Mutating an antibody against a DUF2218 protein

The starting design is an antibody Fv that sits against a mostly helical face of a DUF2218 domain-containing protein from Rhodobacterales. All structures and binding effects here are computed, not measured.

Target: MPIATARFATPNAGRLLDQLAKHFAHKITVEQAGDVTRFALPPGPAEGRADADGLTLKARGETPEALARGQRILEDHLLRFAFREKPAPLDWTRQPG

Starting design: VH: QVQLVQSGAEVKKPGSSVKVSCKASGGTSSTIEVSWVRQAPGQGLEWMGWIDTFDDLDNYAQKFQGRVIITADESSNTAYMELNSLKSEDTAVYYCAKHEKELDEELGPDTDTGLGIWGQGTMVTVSS VL: DIVLTQTPLSLPVSLGDQASISCRSSQSLLDRNGNTLLHWYLQKPGQSPKLLIYKATNRASGVPDRFSGSGSGTDFTLKISRVEAEDLGVYFCSQSLEGSPITFGAGTKLELK

Numbering is sequential along each chain, not by an antibody scheme. Heavy-chain CDR-H2 reaches from target Lys22 and His23 to Phe81 and Arg84, while CDR-H3 lies along target Lys27 and the helix bearing Arg69 and His77. Light-chain loops meet target Arg72, Asp76 and Arg80. Each mutant is made from and compared with the reference, the best design so far.

1. Heavy-chain Leu103 only grazes target Lys27. What is the verdict on leucine 103 to tyrosine? Strongly detrimental, by prediction. The mutant cannot be placed reliably on the target, and so faint an original contact does not explain the loss.

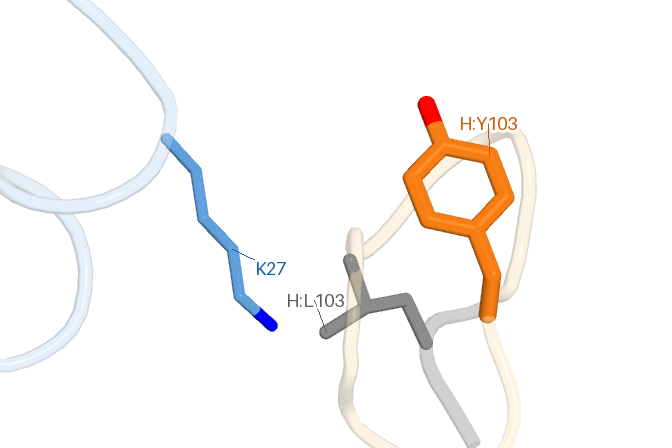
Heavy-chain leucine 103 to tyrosine, overlaid on the reference pose near target Lys27, with the old side chain gray, the new one orange and the target blue. Each close-up shows one of several predicted models, with close polar atoms joined by dashes; the description keeps to bonds found in a majority of the models.

2. Heavy-chain Thr53 has a backbone hydrogen bond with target Lys22, while heavy-chain Asp55 contacts target Gln19, His23 and Phe81 and forms a salt bridge with Arg80. If we introduce threonine 53 to glycine and aspartate 55 to asparagine, does binding go down? Yes, predicted binding drops sharply. No dependable pose emerges. Glycine may loosen the loop just as a charge pair is lost, but the effects are not separated.

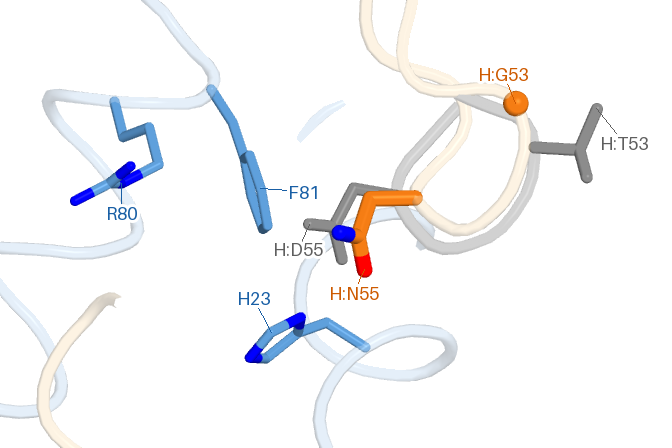
Heavy-chain threonine 53 to glycine and aspartate 55 to asparagine, with target His23, Arg80 and Phe81.

3. Heavy-chain Gly108 just brushes target His77. Does glycine 108 to glutamate weaken binding? Yes, greatly, in the model. Glutamate forms a salt bridge with target Arg69 but lies near Asp76, where repulsion may outweigh the gain. Heavy-chain Asp55 also loses its salt bridge to target Arg80.

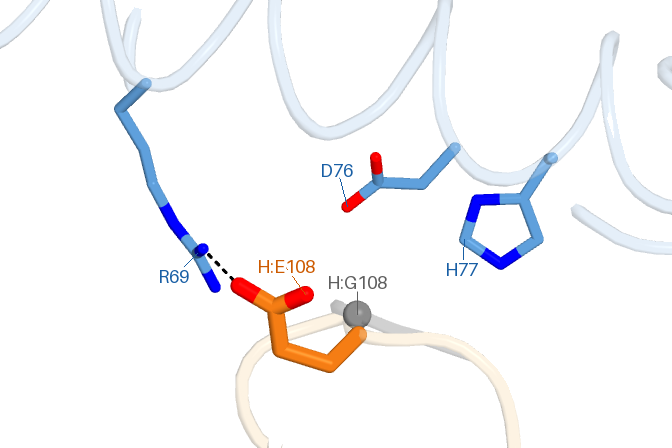
Heavy-chain glycine 108 to glutamate, with target Arg69, Asp76 and His77.

4. Heavy-chain Leu57 rests on target Phe81, and heavy-chain Gly108 hardly reaches target His77. Is complex formation favored or disfavored by leucine 57 to isoleucine with glycine 108 to histidine? Heavily disfavored, the prediction says. The binding pose becomes uncertain. Either isoleucine's different branching or histidine's polar ring could be a poor fit.

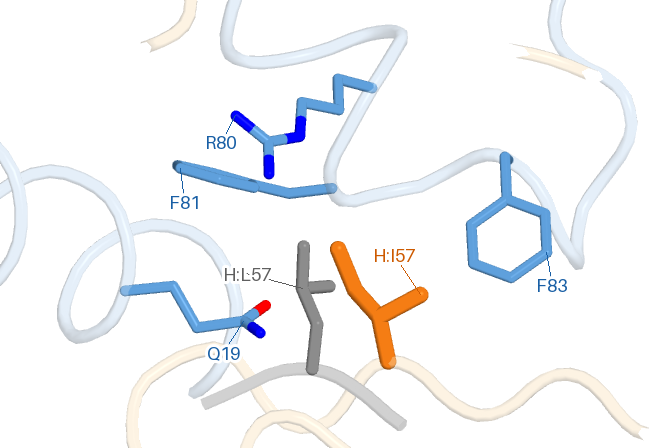
Heavy-chain leucine 57 to isoleucine, with target Gln19, Arg80, Phe81 and Phe83.

5. Heavy-chain Gly108 sits at the edge of target His77. Assuming the glycine 108 to leucine mutant were built, would it beat the reference? Most likely yes, by a wide predicted margin. Leucine settles against target Arg72 and Ile73, probably burying nonpolar surface that glycine leaves open, without bringing a charge near Asp76. This mutant becomes the reference.

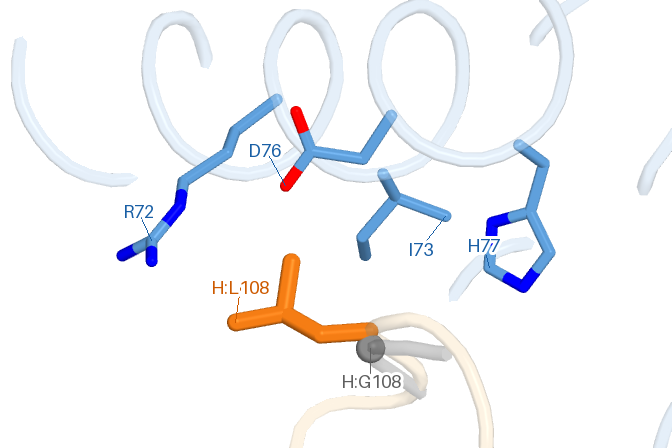
Heavy-chain glycine 108 to leucine, with target Arg72, Ile73, Asp76 and His77.

6. Heavy-chain Leu103 skims target Lys27, and heavy-chain Pro109 lies against target Asp76, His77 and Arg80. What is the verdict on leucine 103 to tyrosine with proline 109 to phenylalanine? Beneficial, as computed, and both mutations join the reference. Each keeps its predecessor's partners, while heavy-chain Leu108 gains contact with target Phe24 and a backbone hydrogen bond with Lys27. The loop may seat better, though neither mutation can be credited alone. Tyrosine's effect apparently depends on its surroundings, given mutant 1.

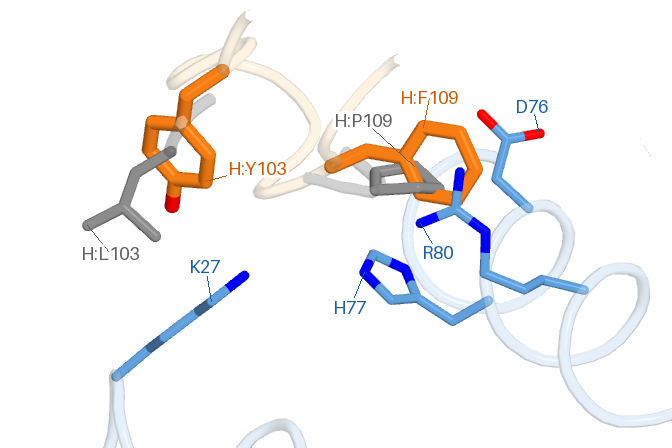
Heavy-chain leucine 103 to tyrosine and proline 109 to phenylalanine, with target Lys27, Asp76, His77 and Arg80.

7. Heavy-chain Phe54 leans on target His26. If we introduce phenylalanine 54 to leucine, does binding go down? No, predicted binding holds about steady, and the reference stays. Leucine covers the same histidine, suggesting that this contact needs no aromatic ring.

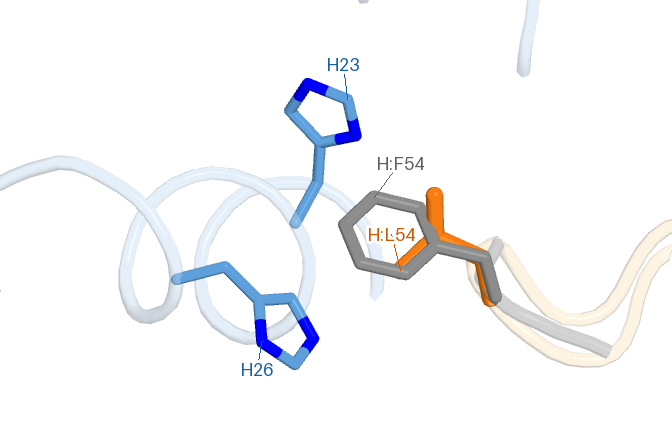
Heavy-chain phenylalanine 54 to leucine, with target His23 and His26.

8. Heavy-chain Asp55 now hydrogen-bonds with target Gln19 and His23 and touches Phe81. Does aspartate 55 to asparagine weaken binding? No, modeled binding looks unaffected, and aspartate is kept. Asparagine trades those contacts for a hydrogen bond to target Arg80, which also gains a salt bridge from heavy-chain Asp110. Gains and losses plausibly cancel.

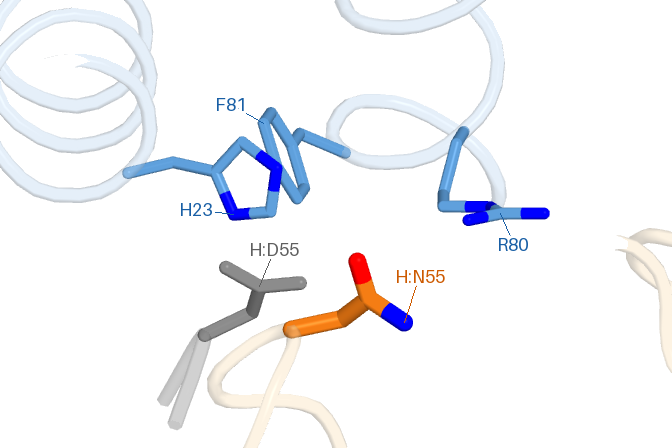
Heavy-chain aspartate 55 to asparagine, with target His23, Arg80 and Phe81.

9. Heavy-chain Leu108 lies against target Phe24 and Ile73, with backbone hydrogen bonds to Lys27 and His77. Is complex formation favored or disfavored by leucine 108 to glycine? Strongly disfavored, by prediction. The antibody has no well-defined placement, which suggests that leucine acts as a hydrophobic anchor.

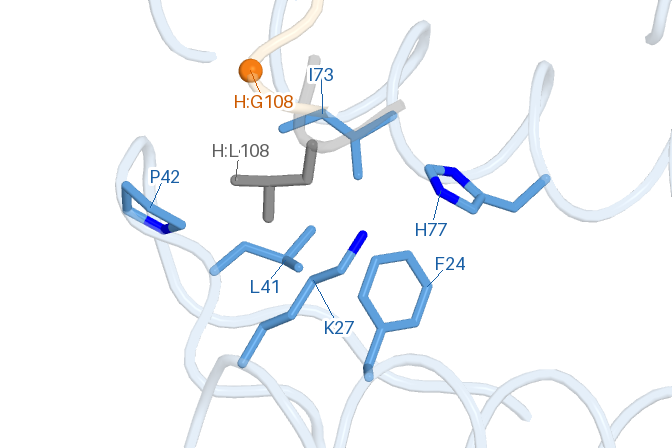
Heavy-chain leucine 108 to glycine, overlaid on the reference pose with target Phe24, Lys27, Ile73 and His77.

10. Heavy-chain Phe54 touches target His26, and heavy-chain Leu108 touches target Phe24 and Ile73. Would a mutant built with phenylalanine 54 to tryptophan and leucine 108 to glycine beat the reference? Probably not; it is expected to fall far short. Its pose is again unresolved. Losing leucine is likely reason enough, and the larger ring brings no rescue.

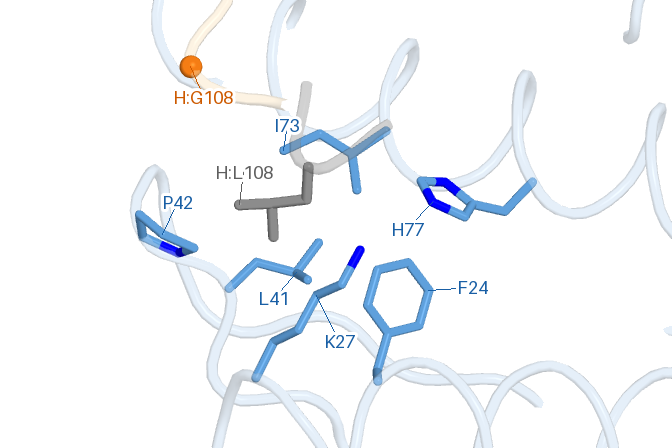
Heavy-chain leucine 108 to glycine, set on the reference pose among target Phe24, Leu41, Pro42 and Ile73.

11. Heavy-chain Glu106 meets target Arg69 through packing, a backbone hydrogen bond and a salt bridge. What is the verdict on glutamate 106 to valine? Neutral in the model, so it is not adopted. Valine keeps everything but the salt bridge, which therefore seems to add little.

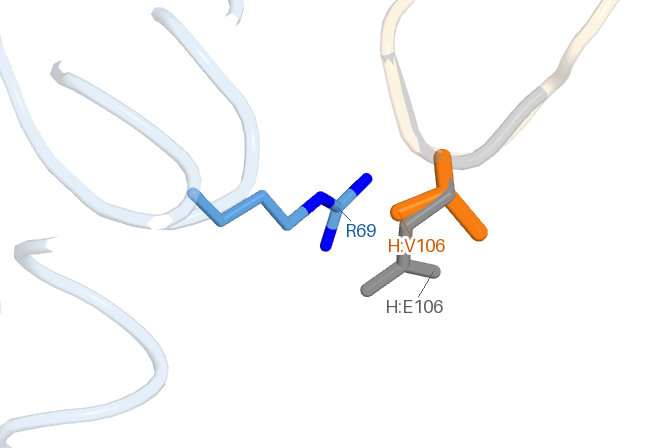
Heavy-chain glutamate 106 to valine, with target Arg69.

12. Heavy-chain Asp55 contacts target Gln19, His23 and Phe81, and heavy-chain Phe109 covers target Asp76, His77 and Arg80. If we introduce aspartate 55 to phenylalanine and phenylalanine 109 to glutamine, does binding go down? Yes, computed binding drops steeply. No trustworthy pose remains. Crowding at 55, lost nonpolar contact at 109 or both could be responsible.

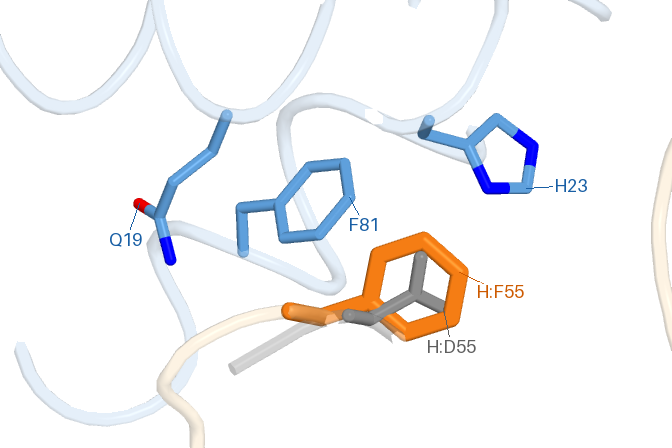
Heavy-chain aspartate 55 to phenylalanine, with target Gln19, His23 and Phe81.

13. Heavy-chain Glu105 makes only glancing contact with target Arg69. Does glutamate 105 to tyrosine weaken binding? No, predicted binding is much the same, and the reference stands. Tyrosine is just as peripheral. New bonds from heavy-chain Tyr103 to target Lys27 and from heavy-chain Asp110 to target Arg80 bring no evident benefit.

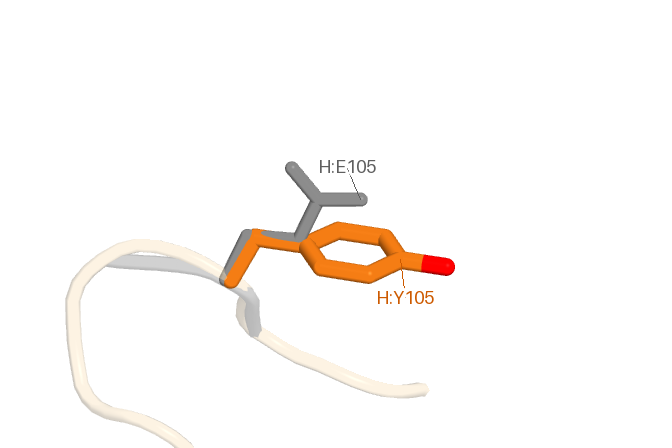
Heavy-chain glutamate 105 to tyrosine, with no target residue near enough to draw.

14. Heavy-chain Phe109 lies over target Asp76, His77 and Arg80. Light-chain Arg32 forms salt bridges with target Glu75 and Asp76 and contacts Arg72 and Leu79. Is complex formation favored or disfavored by phenylalanine 109 to aspartate with arginine 32 to lysine? Disfavored, as modeled. Aspartate keeps target His77 and pairs with Arg80 but covers less of the helix, while lysine loses Glu75 and Leu79. Either loss might outweigh the new salt bridge.

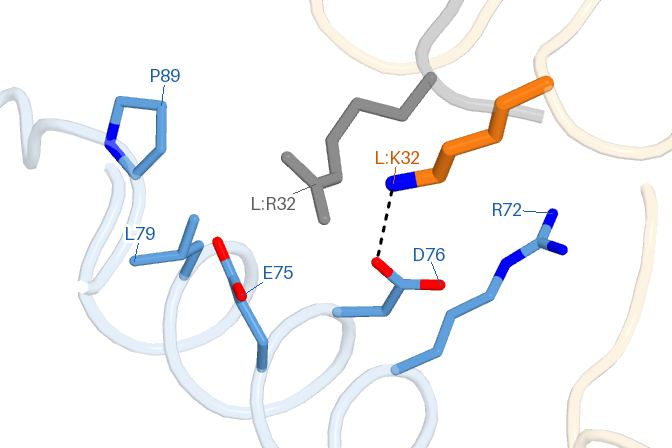
Light-chain arginine 32 to lysine, with target Arg72, Glu75, Asp76 and Leu79.

15. Heavy-chain Glu105 scarcely meets target Arg69. Assuming the glutamate 105 to isoleucine mutant were built, would it beat the reference? Probably not; they are predicted to be even, so glutamate stays. Isoleucine makes no lasting target contact, consistent with a position on the fringe of the interface.

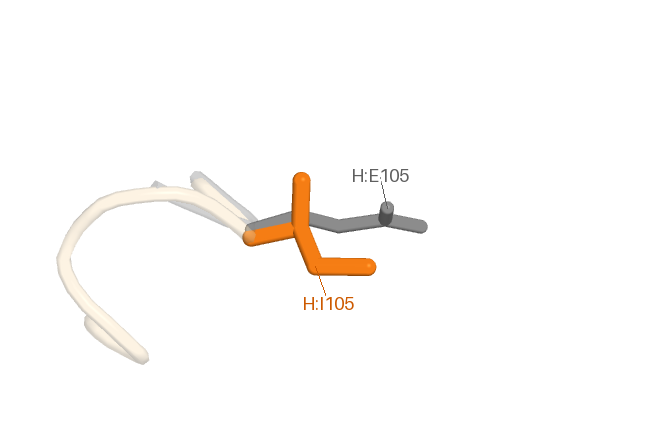
Heavy-chain glutamate 105 to isoleucine, with no target residue within drawing range.

16. Heavy-chain Glu106 pairs with target Arg69, and heavy-chain Phe109 rests on target Asp76, His77 and Arg80. What is the verdict on glutamate 106 to glutamine with phenylalanine 109 to isoleucine? Neutral by prediction, leaving the reference unchanged. Glutamine hydrogen-bonds to target Arg69, and isoleucine keeps phenylalanine's partners. Nonpolar bulk at 109 may matter more than aromaticity.

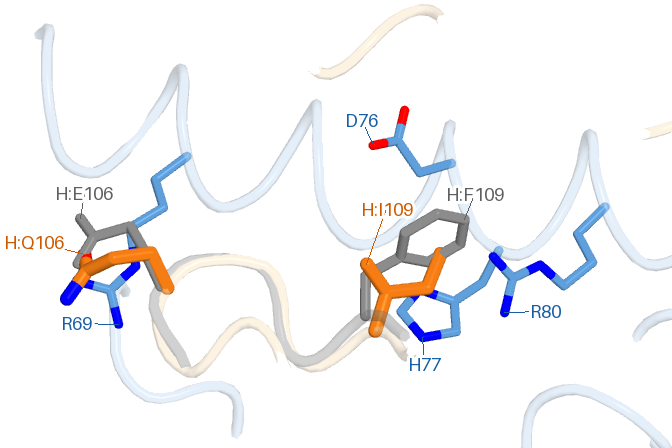
Heavy-chain glutamate 106 to glutamine and phenylalanine 109 to isoleucine, with target Arg69, Asp76, His77 and Arg80.

17. Heavy-chain Asp110 has a backbone hydrogen bond with target Arg80, and light-chain Gly99 grazes target Phe83. If we introduce aspartate 110 to alanine and glycine 99 to asparagine, does binding go down? No, computed binding holds steady, and neither is carried forward. Alanine preserves the backbone bond, while asparagine touches target Phe83 and hydrogen-bonds to the backbone of Leu79. Heavy-chain Leu108 loses target Ile73, perhaps offsetting those gains.

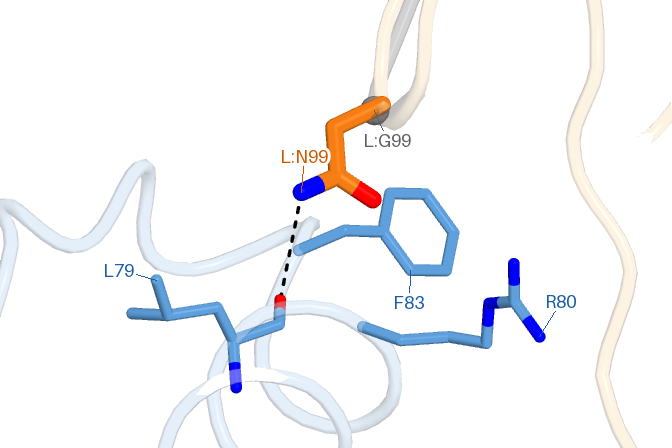
Light-chain glycine 99 to asparagine, with target Leu79, Arg80 and Phe83.

18. Heavy-chain Leu108 contacts target Phe24 and Ile73, and light-chain Arg32 pairs with target Glu75 and Asp76. Does leucine 108 to histidine with arginine 32 to asparagine weaken binding? Yes, severely, according to the prediction. No convincing pose is found. Histidine may suit the nonpolar patch poorly, and asparagine cannot form salt bridges, but their shares of the loss are unknown.

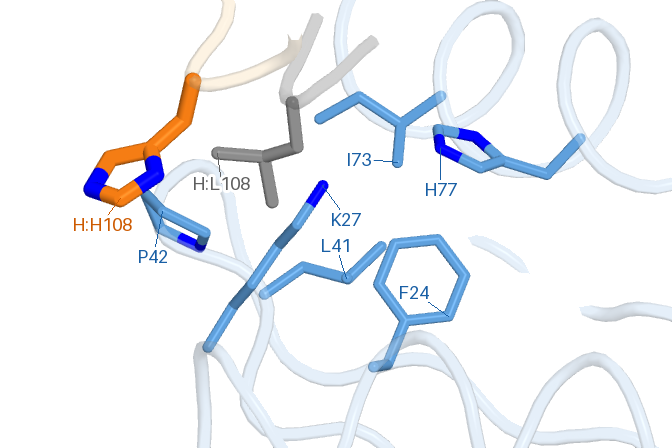
Heavy-chain leucine 108 to histidine, overlaid on the reference pose with target Phe24, Lys27, Ile73 and His77.

The best design is mutant 6, predicted to bind far better than the start through a confidently modeled interface. It carries the heavy-chain mutations leucine 103 to tyrosine, glycine 108 to leucine and proline 109 to phenylalanine.

Final design: VH: QVQLVQSGAEVKKPGSSVKVSCKASGGTSSTIEVSWVRQAPGQGLEWMGWIDTFDDLDNYAQKFQGRVIITADESSNTAYMELNSLKSEDTAVYYCAKHEKEYDEELLFDTDTGLGIWGQGTMVTVSS VL: DIVLTQTPLSLPVSLGDQASISCRSSQSLLDRNGNTLLHWYLQKPGQSPKLLIYKATNRASGVPDRFSGSGSGTDFTLKISRVEAEDLGVYFCSQSLEGSPITFGAGTKLELK

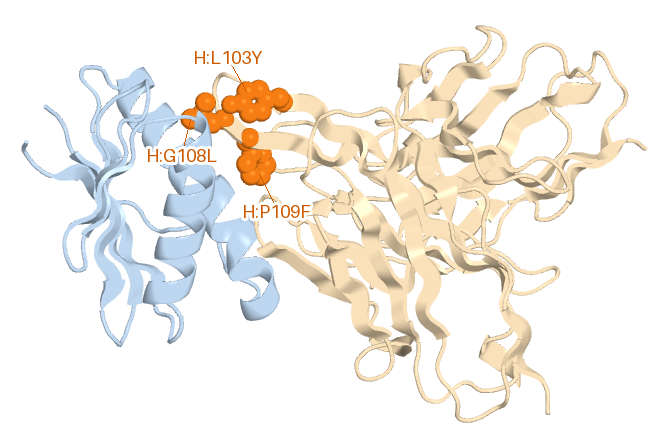
The whole final complex, with the target pale blue, the antibody pale orange and side chains that differ from the start as orange spheres.

Above all, the predictions favor an aliphatic side chain, leucine, at heavy-chain 108, against target Phe24 and Ile73. Beside it, they accept phenylalanine or isoleucine at heavy-chain 109, across target Asp76, His77 and Arg80. Light-chain Arg32, facing target Glu75 and Asp76, and heavy-chain Leu57, on target Phe81, look worth keeping, though neither is mutated alone. Heavy-chain Asp56 and Asp58 and light-chain Glu98 pair with target Lys22, Arg84 and Arg80 respectively, but their importance is untested.

The models leave some latitude at heavy-chain 54, 105, 106 and 110, and allow asparagine at 55. They disfavor glycine or glutamate at heavy-chain 108 and, on the evidence of double mutants only, histidine there and aspartate or glutamine at 109. On this target, they favor close nonpolar packing at the center of the site over extra salt bridges.